# Nanobody designs against the flagellar secretion chaperone FliS

The target is the flagellar secretion chaperone FliS from Chromatiales.

Target sequence: MRANPYAQYQSIDLEAKVESASPHGLIGMLYEGFLTRVAQAKAAMLAGNFEQKGINVTKAHNILGGLKDGLNPEHSPELAERLGELYDYCQRRLLDASAQRDAEGFDEVASLIRDIKEAWDAIEPEVAQMAQAS

Starting nanobody, numbered sequentially along the chain: EVQLVESGGGLVQAGGSLRLSCAASGFLFSFSRMGWYRQAPGKQRVVVASIAFNGTTKYPDSVKGRFTISRDNAKNTVYLQMNSLKPEDTAVYYCAKRRYSDPDKYHWGQGTQVTVSS

A model of the two together, with the target as the first chain:
């Protein structure tokens, strides 16, 4: 039984975007997804909906795990190490902020990832294409 | 608490150089984008340099090639090297860090005056 008639369109549309995105675009989508989940977790927490806070925190945490698993140290070992440290920190801070209901912790991890995403988005597609072996 | 303390400003002749420093504390500096802004009398505060966590820099055309932003993550310090200074570079220079709660707002230092005489 279909629980949501629009879920099919959302899943198909998202799947098509992921399959057609460049490696640069895929990482950008993960950063955007993380920011969305943290914003939703914060909003849920402030509204007293701690079940939805927890769901969104788990999803945000998993996104950071995927980003960490996708690190490639072969071409930029210092950058990969530093990003791994950031993702580890954000995962720990996110869980701590959730457990302590600390809105500032959500804001901190969102700000850190937003800064990274802006740097990532600023890489020109042609430069990213030239570095696609990374 | 976020603290940003600028230093290195002063009076310099046109064509000269200055190096500004900003000591930062109270946040995870090494992964934060940092910026230098300036405000000339009667004008809005505008960006003159920014540096991302990975060292990628951006400059407006008015200072490109003359100003260089850099960072030392071990010292939690961001620098602005200003060369070939012009009288129109006269301004109060501010170190900036984006606020966690609102990405359109910043923490600012108190500023350091740079005056370039003809």
């Amino acid at each position: 039984m279909r629980a949501n008639p629009y879920a099919q369109y959302q899943s198909i549309d998202l799947e098509a975007k992921v399959e057609s995105a460049s490696p640069h675009g895929l990482i950008g989508m993960l950063y955007e997804g993380f920011l969305t989940r943290v914003a939703q977790a914060k909003a849920a927490m402030l509204a007293g909906n701690f079940e939805q806070k927890g769901i969104n925190v788990t999803k945000a945490h998993n996104i950071l795990g995927g980003l960490k698993d996708g690190l490639n140290p072969e071409h930029s070992p210092e950058l990969a190490e530093r990003l791994g440290e950031l993702y580890d920190y954000c995962q720990r801070r996110l869980l701590d902020a959730s457990a302590q209901r600390d809105a500032e912790g959500f804001d901190e991890v969102a700000s850190l990832i937003r800064d990274i995403k802006e740097a990532w988005d600023a890489i020109e597609p042609e430069v990213a294409q030239m570095a696609q072996a990374s | 608490e976020v603290q940003l303390v600028e230093s290195g400003g002063g009076l310099v002749q046109a064509g000269g150089s200055l190096r500004l420093s900003c000591a930062a504390s109270g946040f995870l500096f090494s992964f934060s984008r940092m910026g230098w802004y300036r405000q000339a009398p009667g004008k809005q505060r505008v960006v003159v340099a920014s540096i991302a966590f990975n060292g990628t820099t951006k400059y407006p055309d008015s200072v490109k090639g003359r100003f260089t932003i850099s960072r030392d993550n071990a010292k939690n310090t961001v620098y602005l090297q200003m060369n070939s200074l012009k009288p129109e570079d006269t301004a109060v220079y501010y170190c900036a860090k984006r606020r966690y709660s609102d990405p359109d707002k910043y923490h600012w230092g108190q500023g350091t005056q740079v005056t370039v005489s003809s």

All structures and binding changes described here are computed predictions, not experimental observations.

## The CDR loops on the target helices

Design 1 carries N54L in CDR2 and is predicted to bind about as well as the starting nanobody. Binder N54 only grazes target A119, whereas leucine packs against target L79 and L83. Nearby, binder F31 gains target E85, binder F53 trades target L79 and A119 for R82 and L86, and binder L28 loses target L112. These gains and losses may cancel. The starting sequence remains the running best.

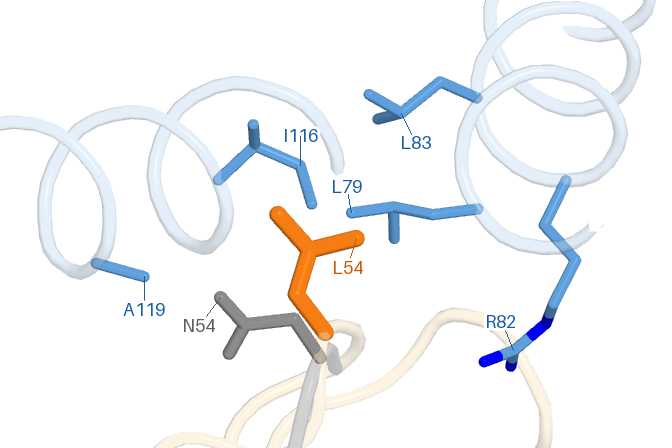
N54L, with the old side chain in gray, the new one in orange, and target L79, R82, L83, I116 and A119 in blue. Throughout, dashed lines are the polar contacts of just the one model drawn; some don't hold up in repeat predictions, and the text doesn't count them.

For design 2, F31I in CDR1, the computed outcome is strongly negative for binding. Binder F31 rests on target R82 and L86, while the isoleucine variant cannot be placed reliably on the target. A smaller, β-branched side chain probably cannot reproduce the broad packing face of the ring.

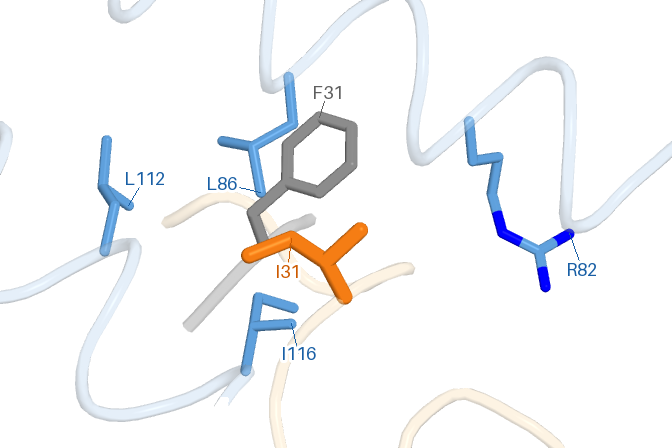
F31I beside target R82, L86, L112 and I116.

Design 3, S30G/R33K/S101G, likely favors complex formation. In CDR1, G30 keeps the backbone hydrogen bond to target R82. Binder K33, like the arginine, packs against target D115, makes a backbone hydrogen bond to it and forms a salt bridge with target E118. In CDR3, position 101 still only brushes target D107. These unchanged contacts do not explain the gain, and no single mutation can be credited. All three are carried forward in the new running best.

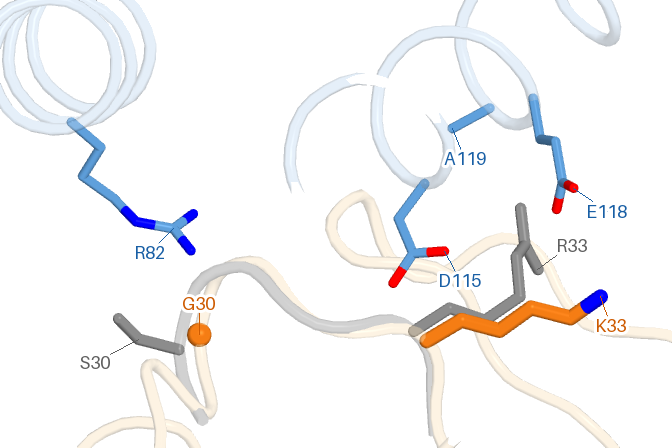
R33K and S30G with target R82, D115, E118 and A119.

With N54L placed on this new background, design 4 is expected to bind far worse. The asparagine again makes only marginal contact with target A119, but the leucine variant now has no dependable binding mode. The contacts do not explain the contrast with design 1, which suggests that tolerance of a mutation can depend on the surrounding sequence.

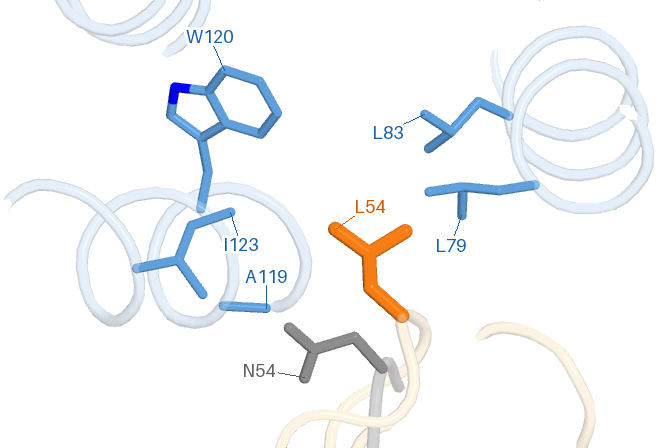
N54L near target L79, L83, A119, W120 and I123.

## CDR1 near target D115 and Y89

Against the running best, K33H is predicted to make design 5 a much poorer binder. Binder K33 lies against target D115 and reaches target E118, whereas histidine yields no convincing complex. Its short, mostly neutral ring may fit this acidic patch less well than a flexible, positively charged chain.

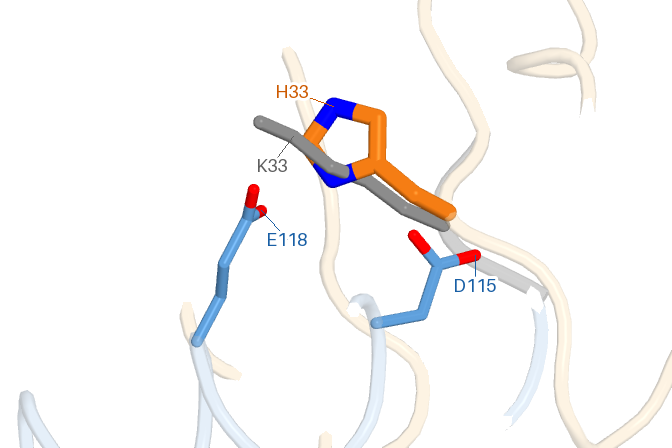
K33H laid onto the earlier design's pose, with target D115 and E118.

The computed effect of K33Y, design 6, is also a large loss of binding. No reliable arrangement replaces the lysine's contacts with target D115 and E118. Since arginine and lysine are both accommodated and neither ring is, the position appears to suit a slender, basic side chain. K33 is retained.

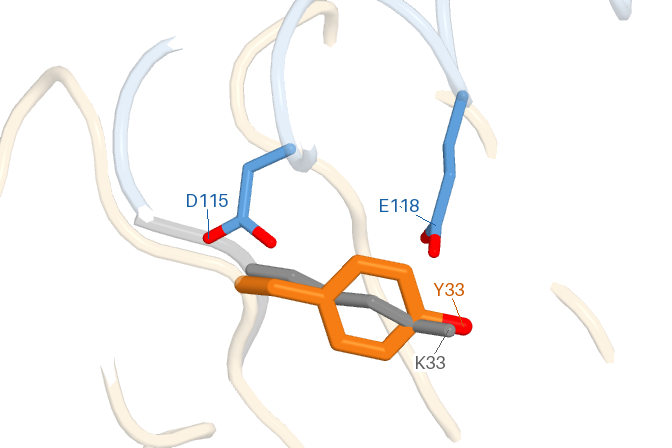
K33Y superimposed on the earlier design's pose, beside target D115 and E118.

In design 7, L28A likely promotes complex formation. Binder L28 contacts target Y89 and L112, and alanine keeps only Y89. Binder F31, however, adds target E85, Y89 and L112, so trimming the leucine may let the ring settle more fully onto this largely hydrophobic patch. The predicted gain comes even though binder K33 loses its backbone hydrogen bond to target D115 and its salt bridge with target E118. This design becomes the running best.

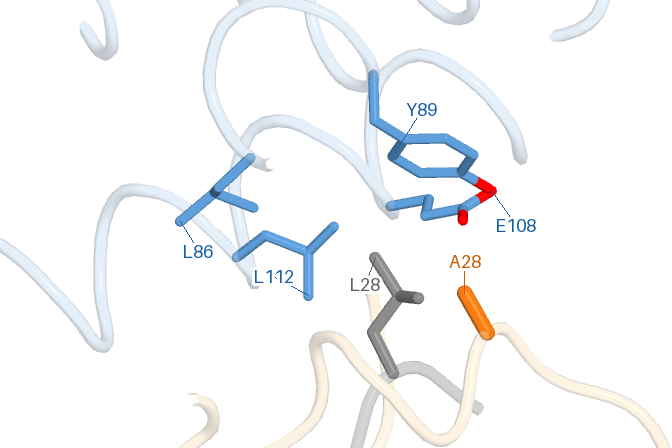
L28A among target L86, Y89, E108 and L112.

## CDR3 and the hydrophobic contacts of CDR1

With G101R in CDR3, design 8 is expected to bind about the same. Glycine scarcely meets target D107, and arginine brings its positive charge close to target K42. Any attraction to the acidic surface may be offset by that repulsion. The running best keeps G101.

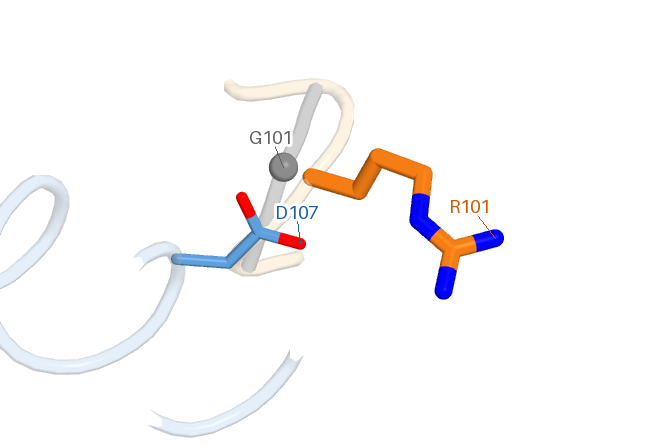
G101R next to target D107.

F31D is predicted to leave design 9 a far poorer binder than the running best. Binder F31 now packs against target R82, E85, L86, Y89 and L112, and the aspartate variant finds no well-defined placement. Loss of the ring is the probable cause, as with F31I, perhaps compounded by a negative charge near target E85.

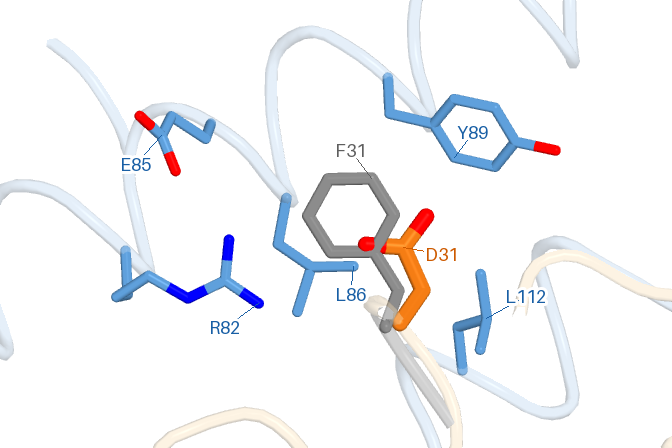
F31D laid onto the earlier design's pose, with target R82, E85, L86, Y89 and L112.

For design 10, A28P in CDR1, the computed outcome is negative for binding. Proline keeps the alanine's contact with target Y89 and adds target E108, but binder F53 loses a backbone hydrogen bond to target R82. Proline's constrained backbone may shift how the loops sit, at a cost that the added contact does not repay. A28 stays.

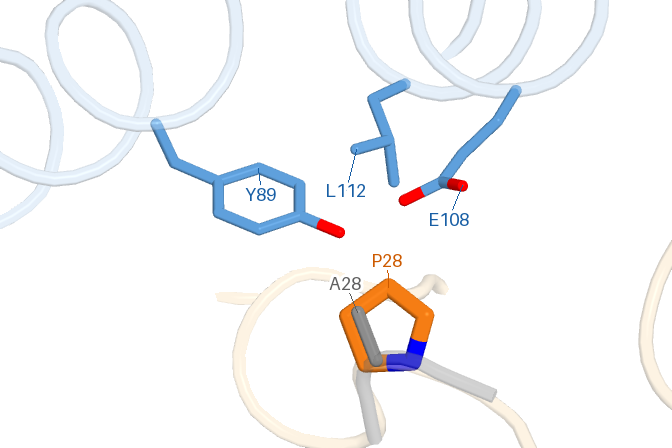
A28P beside target Y89, E108 and L112.

Design 11, G101L in CDR3, likely disfavors complex formation strongly. Glycine makes only glancing contact with target D107, yet the leucine variant cannot be positioned with confidence. Size alone is an unlikely cause, because arginine is tolerated. A branched, nonpolar group may be poorly suited to these charged surroundings.

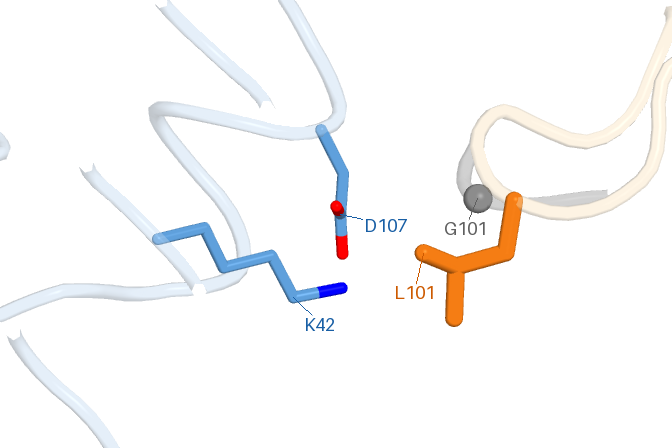
G101L near target K42 and D107.

With Y100F in CDR3, design 12 is expected to bind worse and is not carried forward. Both rings lie against target D107, E108 and S111, so the contacts do not account for the difference. Chemically, the mutation removes only the hydroxyl from a ring that faces a polar surface.

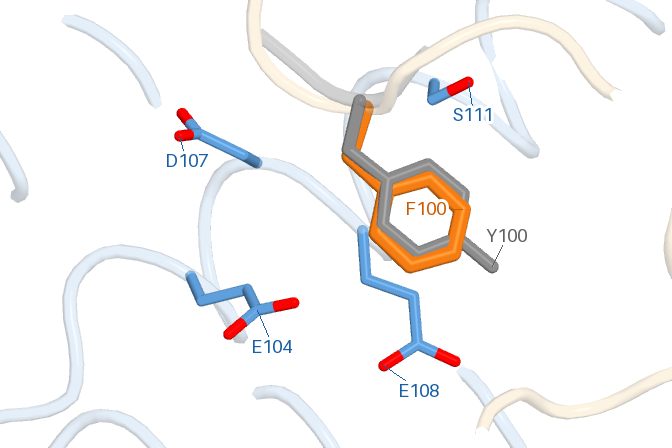
Y100F with target E104, D107, E108 and S111.

## CDR2 near target L79 and R82

Against the running best, N54R is predicted to make design 13 a much weaker binder. Binder N54 packs against target L79 in this background, and the arginine variant gives no trustworthy complex. A long cationic chain may crowd the site or be repelled by target R82.

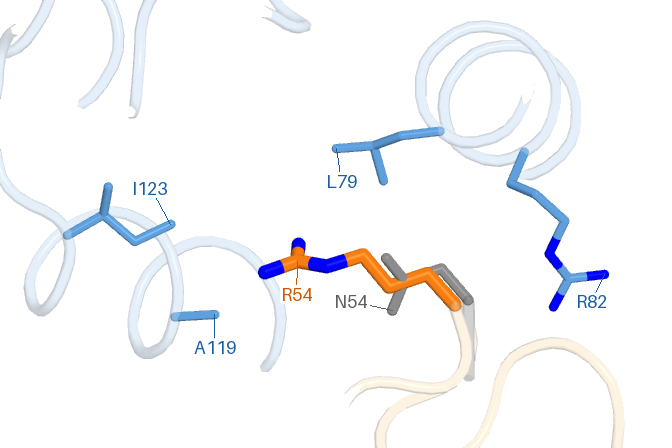
N54R among target L79, R82, A119 and I123.

The computed outcome of F53E, design 14, is sharply negative for binding. Binder F53 sits against target R82, L83, L86 and I116 and makes a backbone hydrogen bond to R82. With glutamate, no reliable binding mode emerges. Although a carboxylate could in principle pair with the target arginine, it probably cannot replace a ring among these aliphatic side chains. The running best is unchanged.

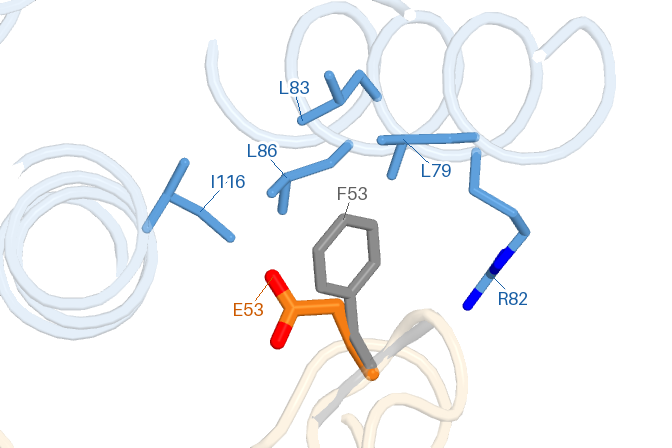
F53E overlaid on the earlier design's pose, with target L79, R82, L83, L86 and I116.

## CDR1 and CDR3 along target D107 to L112

In design 15, S32N in CDR1 likely favors complex formation. Serine and asparagine both only skim target L112, and the contacts offer no explanation for the improvement. S32N is carried into the new running best.

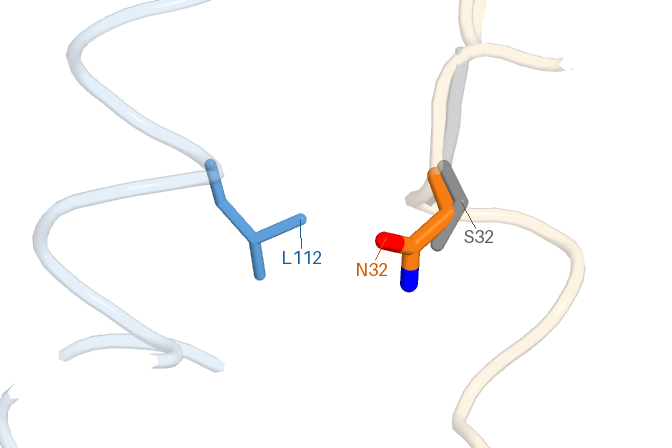
S32N beside target L112.

With Y100F added to this background, design 16 is expected to bind about the same. Phenylalanine preserves the tyrosine's packing against target D107, E108 and S111, and binder P103 gains contact with target R114. That contact might offset the cost seen in design 12, so any value of the hydroxyl appears to depend on context. The running best keeps Y100.

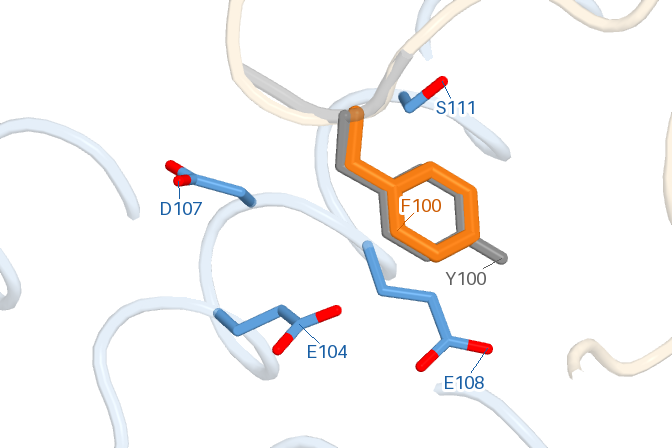
Y100F facing target E104, D107, E108 and S111.

## The complete interface

The best design overall is design 15, L28A/S30G/S32N/R33K/S101G. It is predicted to bind far better than the starting nanobody, and its interface is modelled with confidence.

Final sequence: EVQLVESGGGLVQAGGSLRLSCAASGFAFGFNKMGWYRQAPGKQRVVVASIAFNGTTKYPDSVKGRFTISRDNAKNTVYLQMNSLKPEDTAVYYCAKRRYGDPDKYHWGQGTQVTVSS

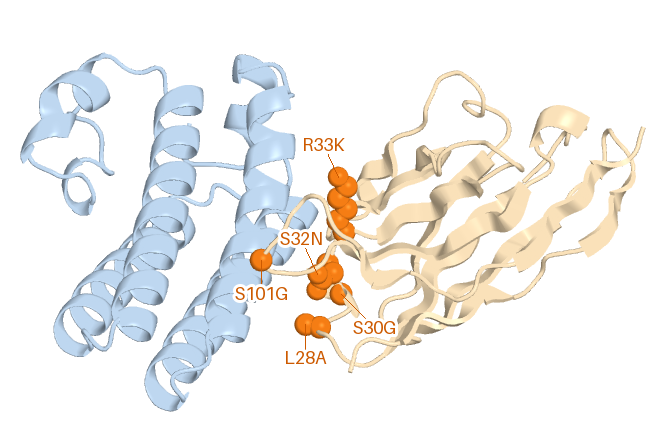
The final complex, with the target in pale blue, the binder in pale orange and the side chains that differ from the start as orange spheres.

The predictions favor two aromatic anchors on the hydrophobic faces of the target helices. Binder F31 covers target E85, L86, Y89 and L112, while binder F53 covers target R82, L83, L86 and I116. Backbone hydrogen bonds from binder G30 and F53 engage target R82. Beside the anchors, a small alanine at binder position 28 is preferred against target Y89, and asparagine at position 54 is the safest residue tried against target L79.

On the acidic part of the site, the predictions favor flexible basic chains and an aromatic ring. Binder K33 packs against target D115, and binder R98, which is never varied, forms salt bridges with target D115 and E118. Binder Y100 lies on target D107, E108 and S111, where it matches or outperforms phenylalanine. Asparagine is preferred to serine at binder position 32, despite minimal contact.

The binder changes that the predictions advise against are isoleucine or aspartate at 31, glutamate at 53, ring side chains at 33, proline at 28 and leucine at 101. At position 54, arginine is disfavored, and leucine is at best neutral.